# Designing a minibinder against a head-tail adaptor protein

The target is a head-tail adaptor protein from Hyphomicrobiales.

Target sequence: MSALPLDPGQLTHRLALEAPNDESDGQGGSLGGWVQAGEVWARIEPIASPSFTDMAGGERAVVTHRILLRHRHGIGAGQRFREGERLFRIRLVRDPDETRRMLSCLCEEEAQ

Starting binder: SNEEIKKLAKKVVKKYKKEHPGYSKEIILNIVYDKMRKELESKYGYKSNEELDEDADRVFEKYFEEIEKLLQ

Folding the sequences together gives this model.
């Protein structure tokens, strides 16, 4: 169980929120790449050993970090956070105490 | 004012739906939130990021149903 609630002063990382660009390229495919959809203040917590979590659709994903931020709409699996060269794919999003105050995002950091 | 913030939100939704019809609802929601937050920050004094975030959340939730309807 993650520690809750967070002190707002612990949200010290400024992360870009990015989502896949699924816009058409006019040739039956998509433009691809990622679109920055905003920024968040967050806390980044490494998970001491990589673990697995279940995703929608029954697949399992590797998790390396838990990223904590204020609750907001429109953040979900398939998006990613960026801090400079570091990329954190969002694998599962939870409201850890179901009070709509915080989001706990289980993330996989992309290897360099 | 709240009316100006609501007008900004609607304008942003219309712009992005027109210019980027392939963006998901989630992308546009986050862009709207980010622009509303910036507008609040420019109009009012806040003691901290936490105070601004609380107010931005409150205002965004107030207009969420209207924003969501425009995204459909």
């Amino acid at each position: 169980m993650s520690a809750l609630p967070l002190d707002p002063g612990q949200l010290t990382h400024r992360l870009a929120l990015e989502a896949p660009n699924d816009e058409s390229d006019g040739q039956g495919g998509s433009l691809g790449g990622w679109v920055q959809a905003g920024e968040v203040w967050a806390r980044i917590e490494p998970i001491a050993s990589p673990s697995f979590t279940d995703m929608a659709g029954g697949e399992r994903a590797v998790v390396t970090h838990r990223i904590l931020l204020r609750h907001r709409h429109g953040i979900g699996a398939g998006q990613r956070f960026r801090e400079g060269e570091r990329l954190f794919r969002i694998r599962l999003v939870r409201d850890p105490d179901e009070t709509r105050r915080m989001l706990s995002c289980l993330c996989e950091e992309e290897a360099q | 004012s709240n009316e100006e913030i609501k007008k900004l939100a609607k304008k942003v939704v219309k712009k992005y739906k027109k210019e980027h019809p392939g963006y998901s609802k989630e992308i546009i929601l986050n862009i709207v939130y980010d622009k509303m937050r910036k507008e609040l920050e420019s109009k009012y004094g806040y003691k901290s990021n936490e105070e601004l975030d609380e107010d931005a959340d409150r205002v965004f939730e107030k207009y969420f149903e209207e924003i969501e309807k425009l995204l459909q």

All structures and binding effects described here are predictions, not measurements.

## 1. H20N+I27L+E61Q

H20N+I27L+E61Q produces much weaker predicted binding. In the starting binder, loop residue H20 hydrogen-bonds to target E23, I27 in helix 2 rests against target A19, and E61 in helix 3 hydrogen-bonds to target H73. The changes look mild, but they alter three separate attachment points. The candidate cannot be placed reliably on the target, and no single change can be blamed. The starting design remains the running best.

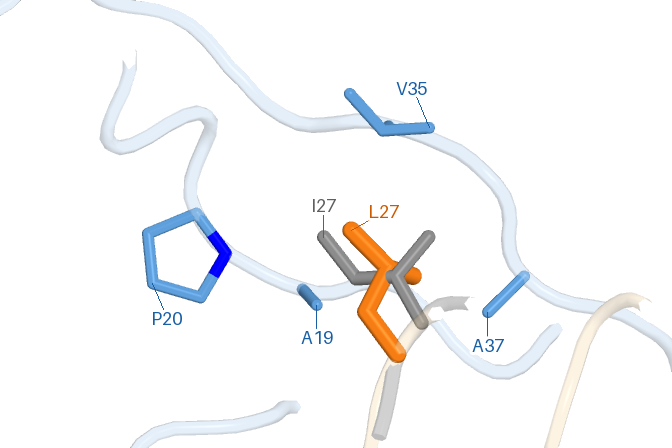
I27L near target A19, P20, V35 and A37, with the old side chain gray, the new one orange and target residues blue. These views use one predicted model apiece and draw its polar contacts as dashes; the text counts only contacts that most of the models share.

## 2. Y23P+D57S

Upon Y23P+D57S, the complex is predicted to form far less readily. Binder loop residue Y23 normally lies against target E23 and V35, while D57 in helix 3 forms a salt bridge with target R70. Proline removes the aromatic ring and constrains the backbone, and serine removes the charge. Either could matter, but no dependable bound structure emerges to separate them.

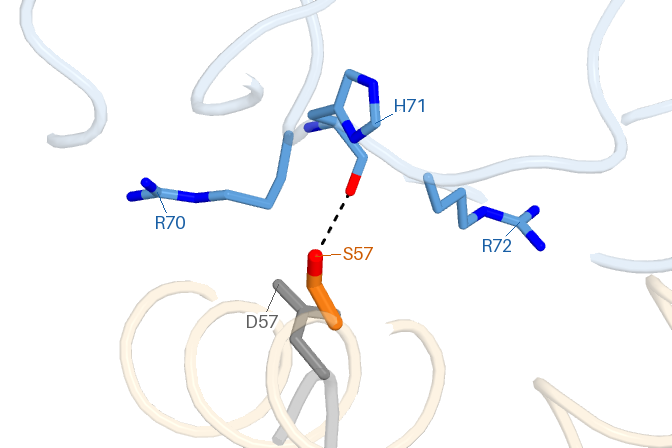
D57S beside target R70, H71 and R72.

## 3. E26M+E61P

Checked in silico, E26M+E61P looks like a downgrade. In binder helix 2, methionine touches target G74 just as glutamate does. Binder P61 still meets target H73 but loses the hydrogen bond, and proline tends to disturb a helix. These costs may outweigh a new salt bridge between binder E54 and target R70.

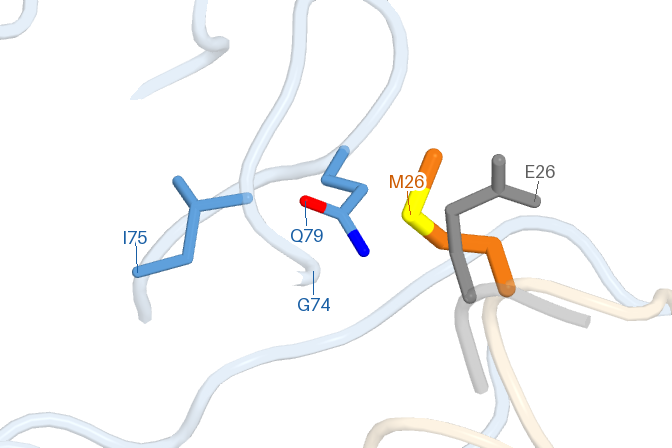
E26M beside target G74, I75 and Q79.

## 4. E50N+D53E

The E50N+D53E candidate is one to keep, with better predicted binding. Both changes lie in binder helix 3. N50 preserves the contact with target P8 and adds a hydrogen bond to target R70, against which the longer E53 still packs. Binder R37 also gains a hydrogen bond to the backbone of target E39, and now sits near the like charge of target R72 instead of R14.

The added hydrogen bonds plausibly explain the gain, although neither change is tested alone. Both are carried forward in the new running best.

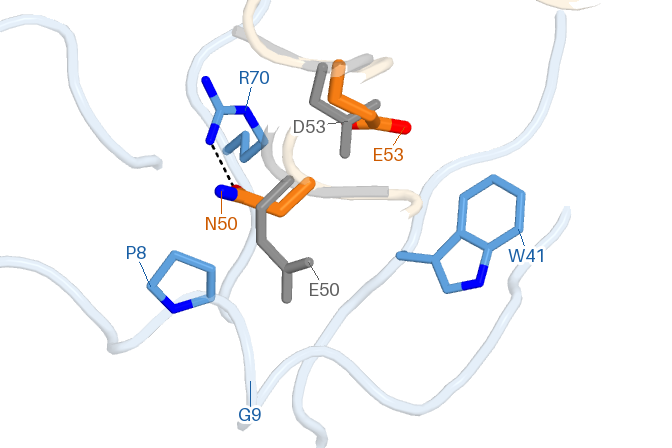
E50N+D53E with target P8, G9, W41 and R70.

## 5. E26N+F64Y

If E26N+F64Y is made, the binder is expected to bind about equally well. Binder N26 keeps the contact with target G74, and Y64 in helix 3 lies against target H73 as phenylalanine does. The aromatic ring is preserved, and its new hydroxyl finds no evident partner. Neither change is adopted.

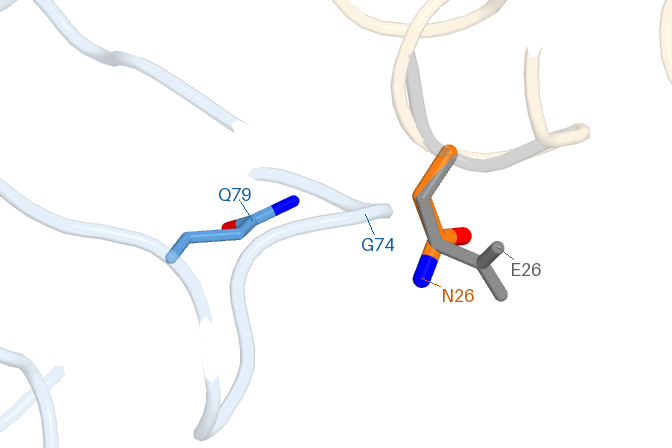
E26N near target G74 and Q79.

## 6. E26N+R37F

After E26N+R37F, the modelled binder holds the target more loosely than the running best does. Binder N26 again touches target G74. In helix 2, however, F37 gives up arginine's hydrogen bond to the target E39 backbone and finds no lasting contact. Binder I31 loses its backbone hydrogen bond to target A37, and binder N49 leaves target W41. New salt bridges from binder E53 and E61 to target R70 and R100, respectively, apparently do not compensate.

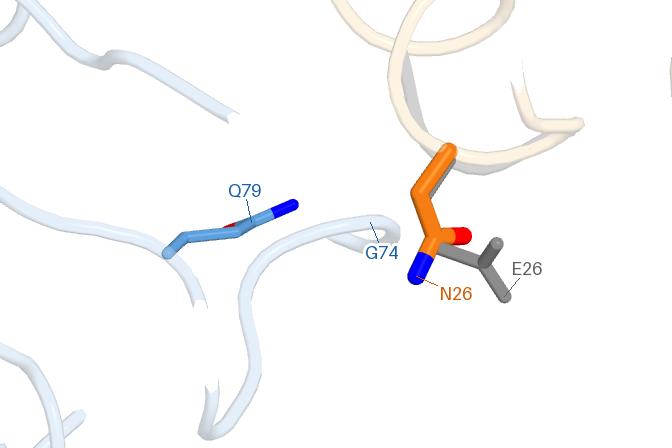
E26N with target G74 and Q79 alongside.

## 7. Y33H+R37F

What Y33H+R37F produces is weaker predicted binding. In binder helix 2, the smaller H33 ring still leans on target R72, but F37 only grazes target R14. Two hydrogen bonds disappear, one from binder R37 to target E39 and one from binder N50 to target R70. Losing polar contacts while gaining little packing is a likely cause.

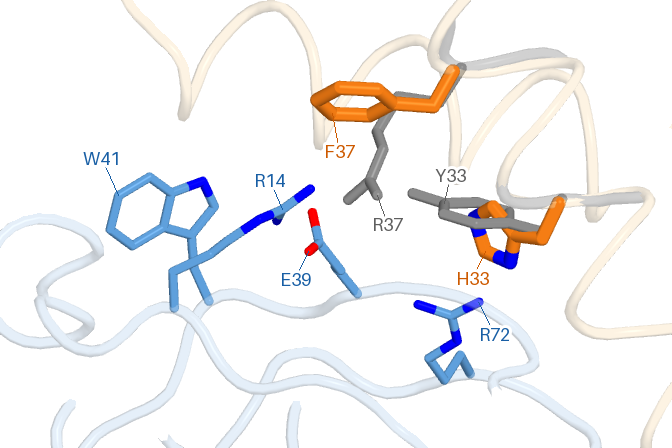
Y33H+R37F among target R14, E39, W41 and R72.

## 8. R37F+F64Y

With R37F+F64Y, the complex is computed to form less readily. Binder Y64 maintains the contact with target H73, while F37 again merely brushes target R14. Binder E53 gains packing against target W41, but binder positions 31 and 37 both lose their hydrogen bonds to the target backbone. In this setting, the phenyl ring seems too loosely seated to repay that loss.

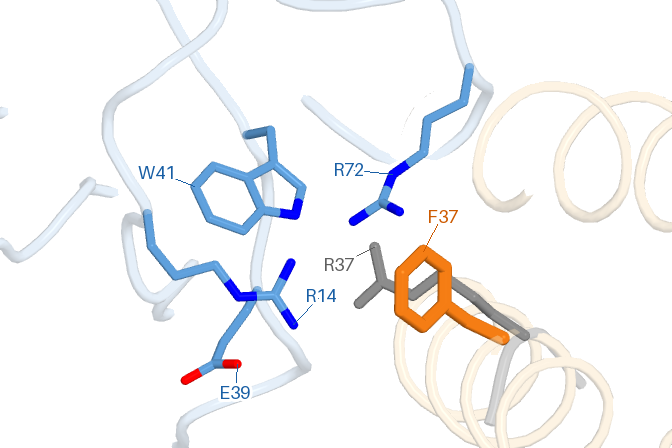
R37F near target R14, E39, W41 and R72.

## 9. E26A+N30D+R37K

By computation, E26A+N30D+R37K looks like a severe downgrade, with no trustworthy bound arrangement. In the running best, N30 in helix 2 nestles against target L17 and A37 and hydrogen-bonds to target R72 and the G74 backbone. Aspartate has a similar shape, but it lacks the amide's hydrogen-bond donor and brings a charge beside nonpolar residues. That is a plausible liability, though the accompanying changes also affect contacts with target G74 and E39.

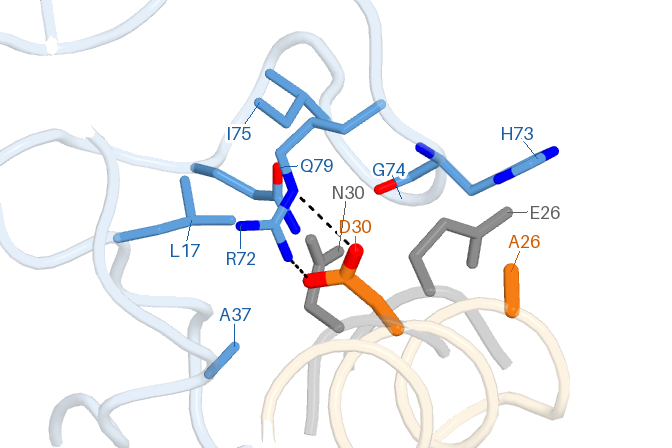
E26A+N30D near target L17, A37, R72 and G74.

## 10. E26A+N30D+E61K

The E26A+N30D+E61K candidate is dropped, as it is predicted to bind far worse. Besides repeating two helix 2 changes, it reverses the charge of binder E61, a hydrogen-bond partner of target H73. Its position on the target is again unresolved. Because binder R37 is intact here, suspicion falls on the shared E26A+N30D pair, although the lysine may add its own penalty.

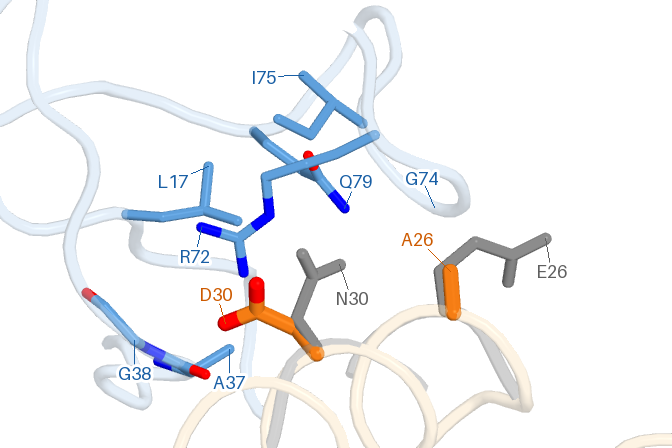
E26A+N30D laid onto the earlier design's pose, near target L17, A37, R72 and G74.

## 11. N30W+F64H

If N30W+F64H is made, predicted binding becomes far worse. Binder W30 spreads across target L17, A37, V40, R72, G74 and I75, exchanging asparagine's hydrogen bonds for one to the target H73 backbone. Binder H64 stays against that same histidine.

Elsewhere, binder E53 and D57 form salt bridges with target R72, while E53 stops packing against target R70 and binder R37 releases target E39. The bulky ring may force an unfavorable rearrangement, but the contacts alone do not explain so large a loss.

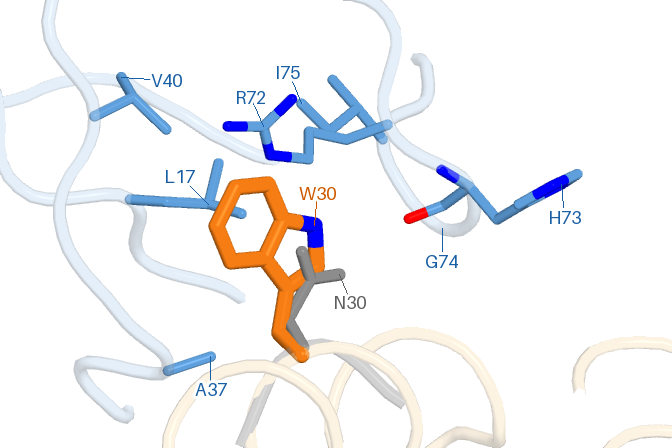
N30W among target L17, A37, V40, R72, H73, G74 and I75.

## 12. P21V+Y23E+N50E

After P21V+Y23E+N50E, the binder is expected to hold on far more loosely than the running best, and no convincing complex is found. Binder loop residue P21 has little contact to lose, only skimming target E23. Y23E, however, replaces a ring resting on target E23 and V35 with an acid that could repel the former. N50E removes the amide that hydrogen-bonds to target R70. Their separate costs are unknown.

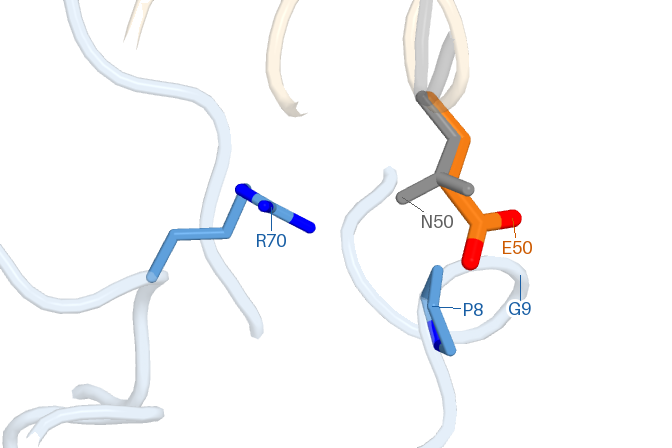
N50E laid onto the earlier design's pose, near target P8, G9 and R70.

## 13. R37F+D57S+F64Y

R37F+D57S+F64Y produces much tighter predicted binding. Binder F37 now settles against target R14 and W41, whose flat side-chain groups suit an aromatic neighbor. Binder S57 trades the salt bridge with target R70 for a hydrogen bond to the target H71 backbone, and binder Y64 remains on target H73. Binder I27, N30 and N50 gain packing with target V35, G74 and L11, respectively, although binder E26 leaves G74 and binder I31 loses its backbone hydrogen bond.

This candidate differs from candidate 8 only by D57S, so serine makes the difference in this background. Its small size may let the helices seat more closely and bring F37 into contact. The same change accompanies a large loss in candidate 2, so it is no guarantee of improvement. All three changes enter the new running best.

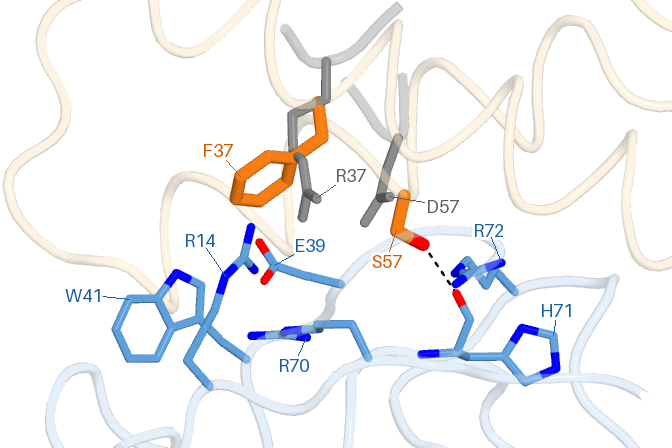
R37F+D57S with target R14, E39, W41, R70, H71 and R72.

## 14. E53K+E54Q

Upon E53K+E54Q, the modelled complex forms far less readily. In the running best, E53 makes a salt bridge with target R14 and a hydrogen bond to the target W41 backbone, while its helix 3 neighbor E54 pairs with target R70. The changes remove both salt bridges. Binder K53 instead bonds to the target L11 backbone, Q54 scarcely reaches the target, and binder F37 slips off target R14. This arginine-rich surface appears to need some opposing charge.

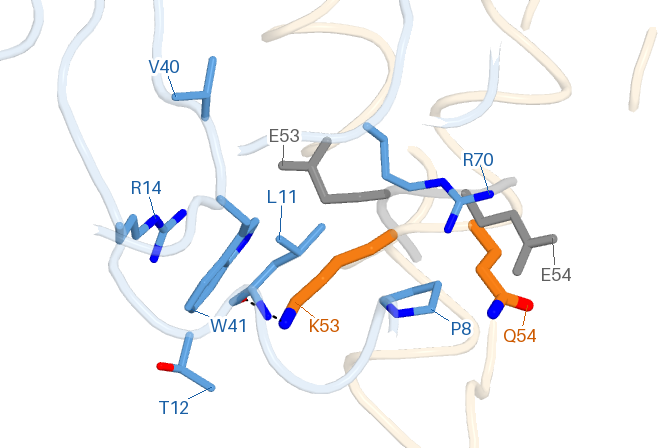
E53K+E54Q near target P8, L11, R14, W41 and R70.

## 15. E53D+E54K+Y64K

Checked in silico, E53D+E54K+Y64K looks like a major downgrade. Binder D53 keeps its charge but loses target R14 and W41, probably because it is too short. Binder K54 puts a positive charge beside target R70, and binder K64 retains little of the ring's contact with target H73. The hydrogen bond from binder S57 also disappears. New contacts, including a salt bridge from binder K38 to target E39, seem insufficient to compensate.

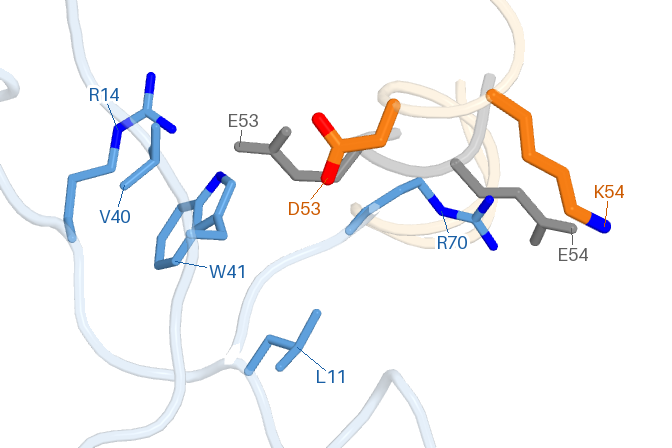
E53D+E54K near target L11, R14, V40, W41 and R70.

## 16. G22K+E54K

The G22K+E54K candidate brings no clear gain or loss in predicted binding, and is not adopted. In the binder loop, K22 rests against target E23, while binder Y23 loses that contact. Binder K54 still touches target R70, without the salt bridge. Unless K22 masks a cost, that bridge is dispensable, which points toward position 53 as a shared problem in candidates 14 and 15.

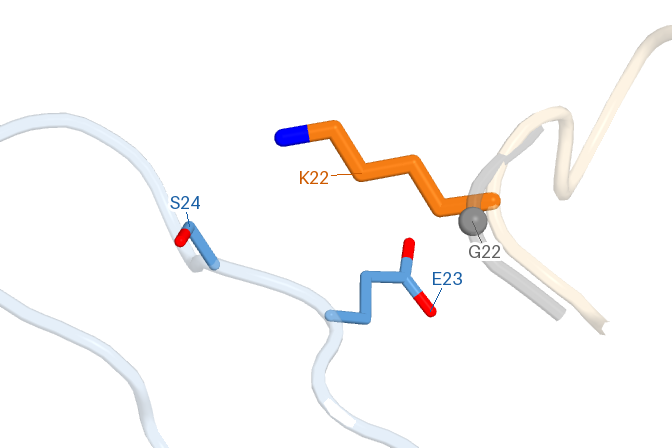
G22K beside target E23 and S24.

## 17. H20F+N30D+N50E

If H20F+N30D+N50E is made, the binder is predicted to bind far worse. Each change alters a hydrogen-bonding side chain: binder H20 engages target E23, N30 engages target R72 and G74, and N50 engages target R70. As in the earlier candidates containing N30D, no reliable binding geometry emerges. The recurrence implicates the aspartate without isolating it.

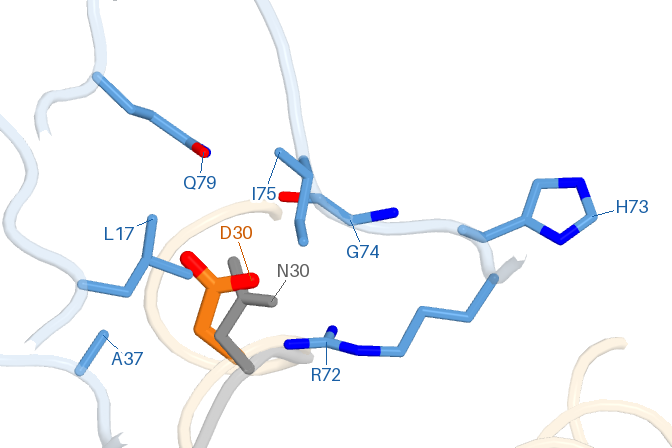
N30D laid onto the earlier design's pose, near target L17, A37, R72 and G74.

## 18. I31L+Y33F+E61A

After I31L+Y33F+E61A, the modelled binder holds on far more loosely than the running best. Binder L31 and F33 preserve packing with target A37 and R72. Alanine, by contrast, keeps none of binder E61's contacts, which include packing against target R72 and H73 and hydrogen bonds to that histidine's backbone and side chain. This is the likeliest cause, although binder D34 also loses a hydrogen bond to target E39 and binder F37 leaves target R14.

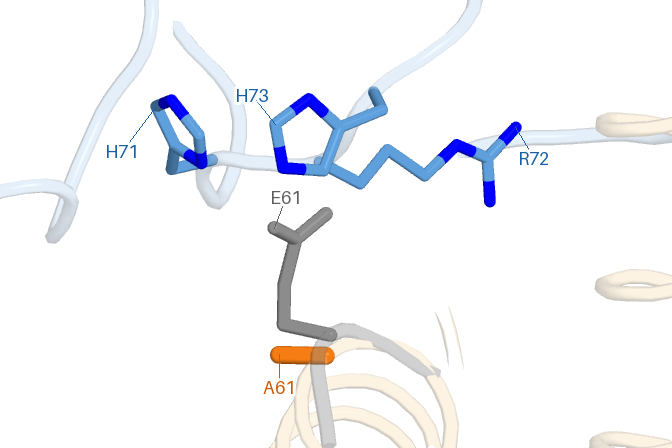
E61A beside target H71, R72 and H73.

## The final design

The overall best is candidate 13, which carries E50N+D53E together with R37F+D57S+F64Y. It is predicted to bind far better than the starting design, and its interface is modelled with confidence.

Final binder: SNEEIKKLAKKVVKKYKKEHPGYSKEIILNIVYDKMFKELESKYGYKSNNELEEDASRVFEKYYEEIEKLLQ

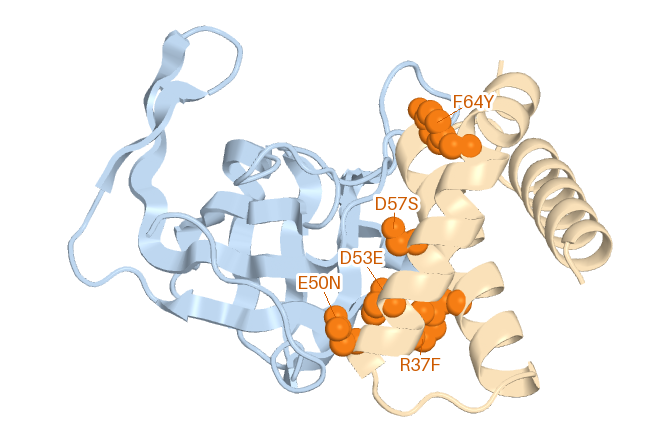
The final complex, with the target pale blue, the binder pale orange and side chains that differ from the start as orange spheres.

## What this target wants from a binder

Around target R14, W41 and R70, the predictions favor a combination of binder residues: aromatic F37, the long acid E53, the amide N50 and small, polar S57. F37 appears in an improved design only alongside S57, so the two are best considered together.

Along the target's R72 to G74 loop, they favor a compact neutral amide at binder position 30 and glutamate at 61, with either phenylalanine or tyrosine at 64. They also favor keeping binder H20 and Y23 against target E23, and nonpolar packing from binder I27 and I31. Binder positions 26 and 54 appear more tolerant.

Although these changes are tested only in combinations, the predictions argue against charge or bulk at binder position 30, a shorter or positive side chain at 53, replacing glutamate at 61, and removing the ring at 23.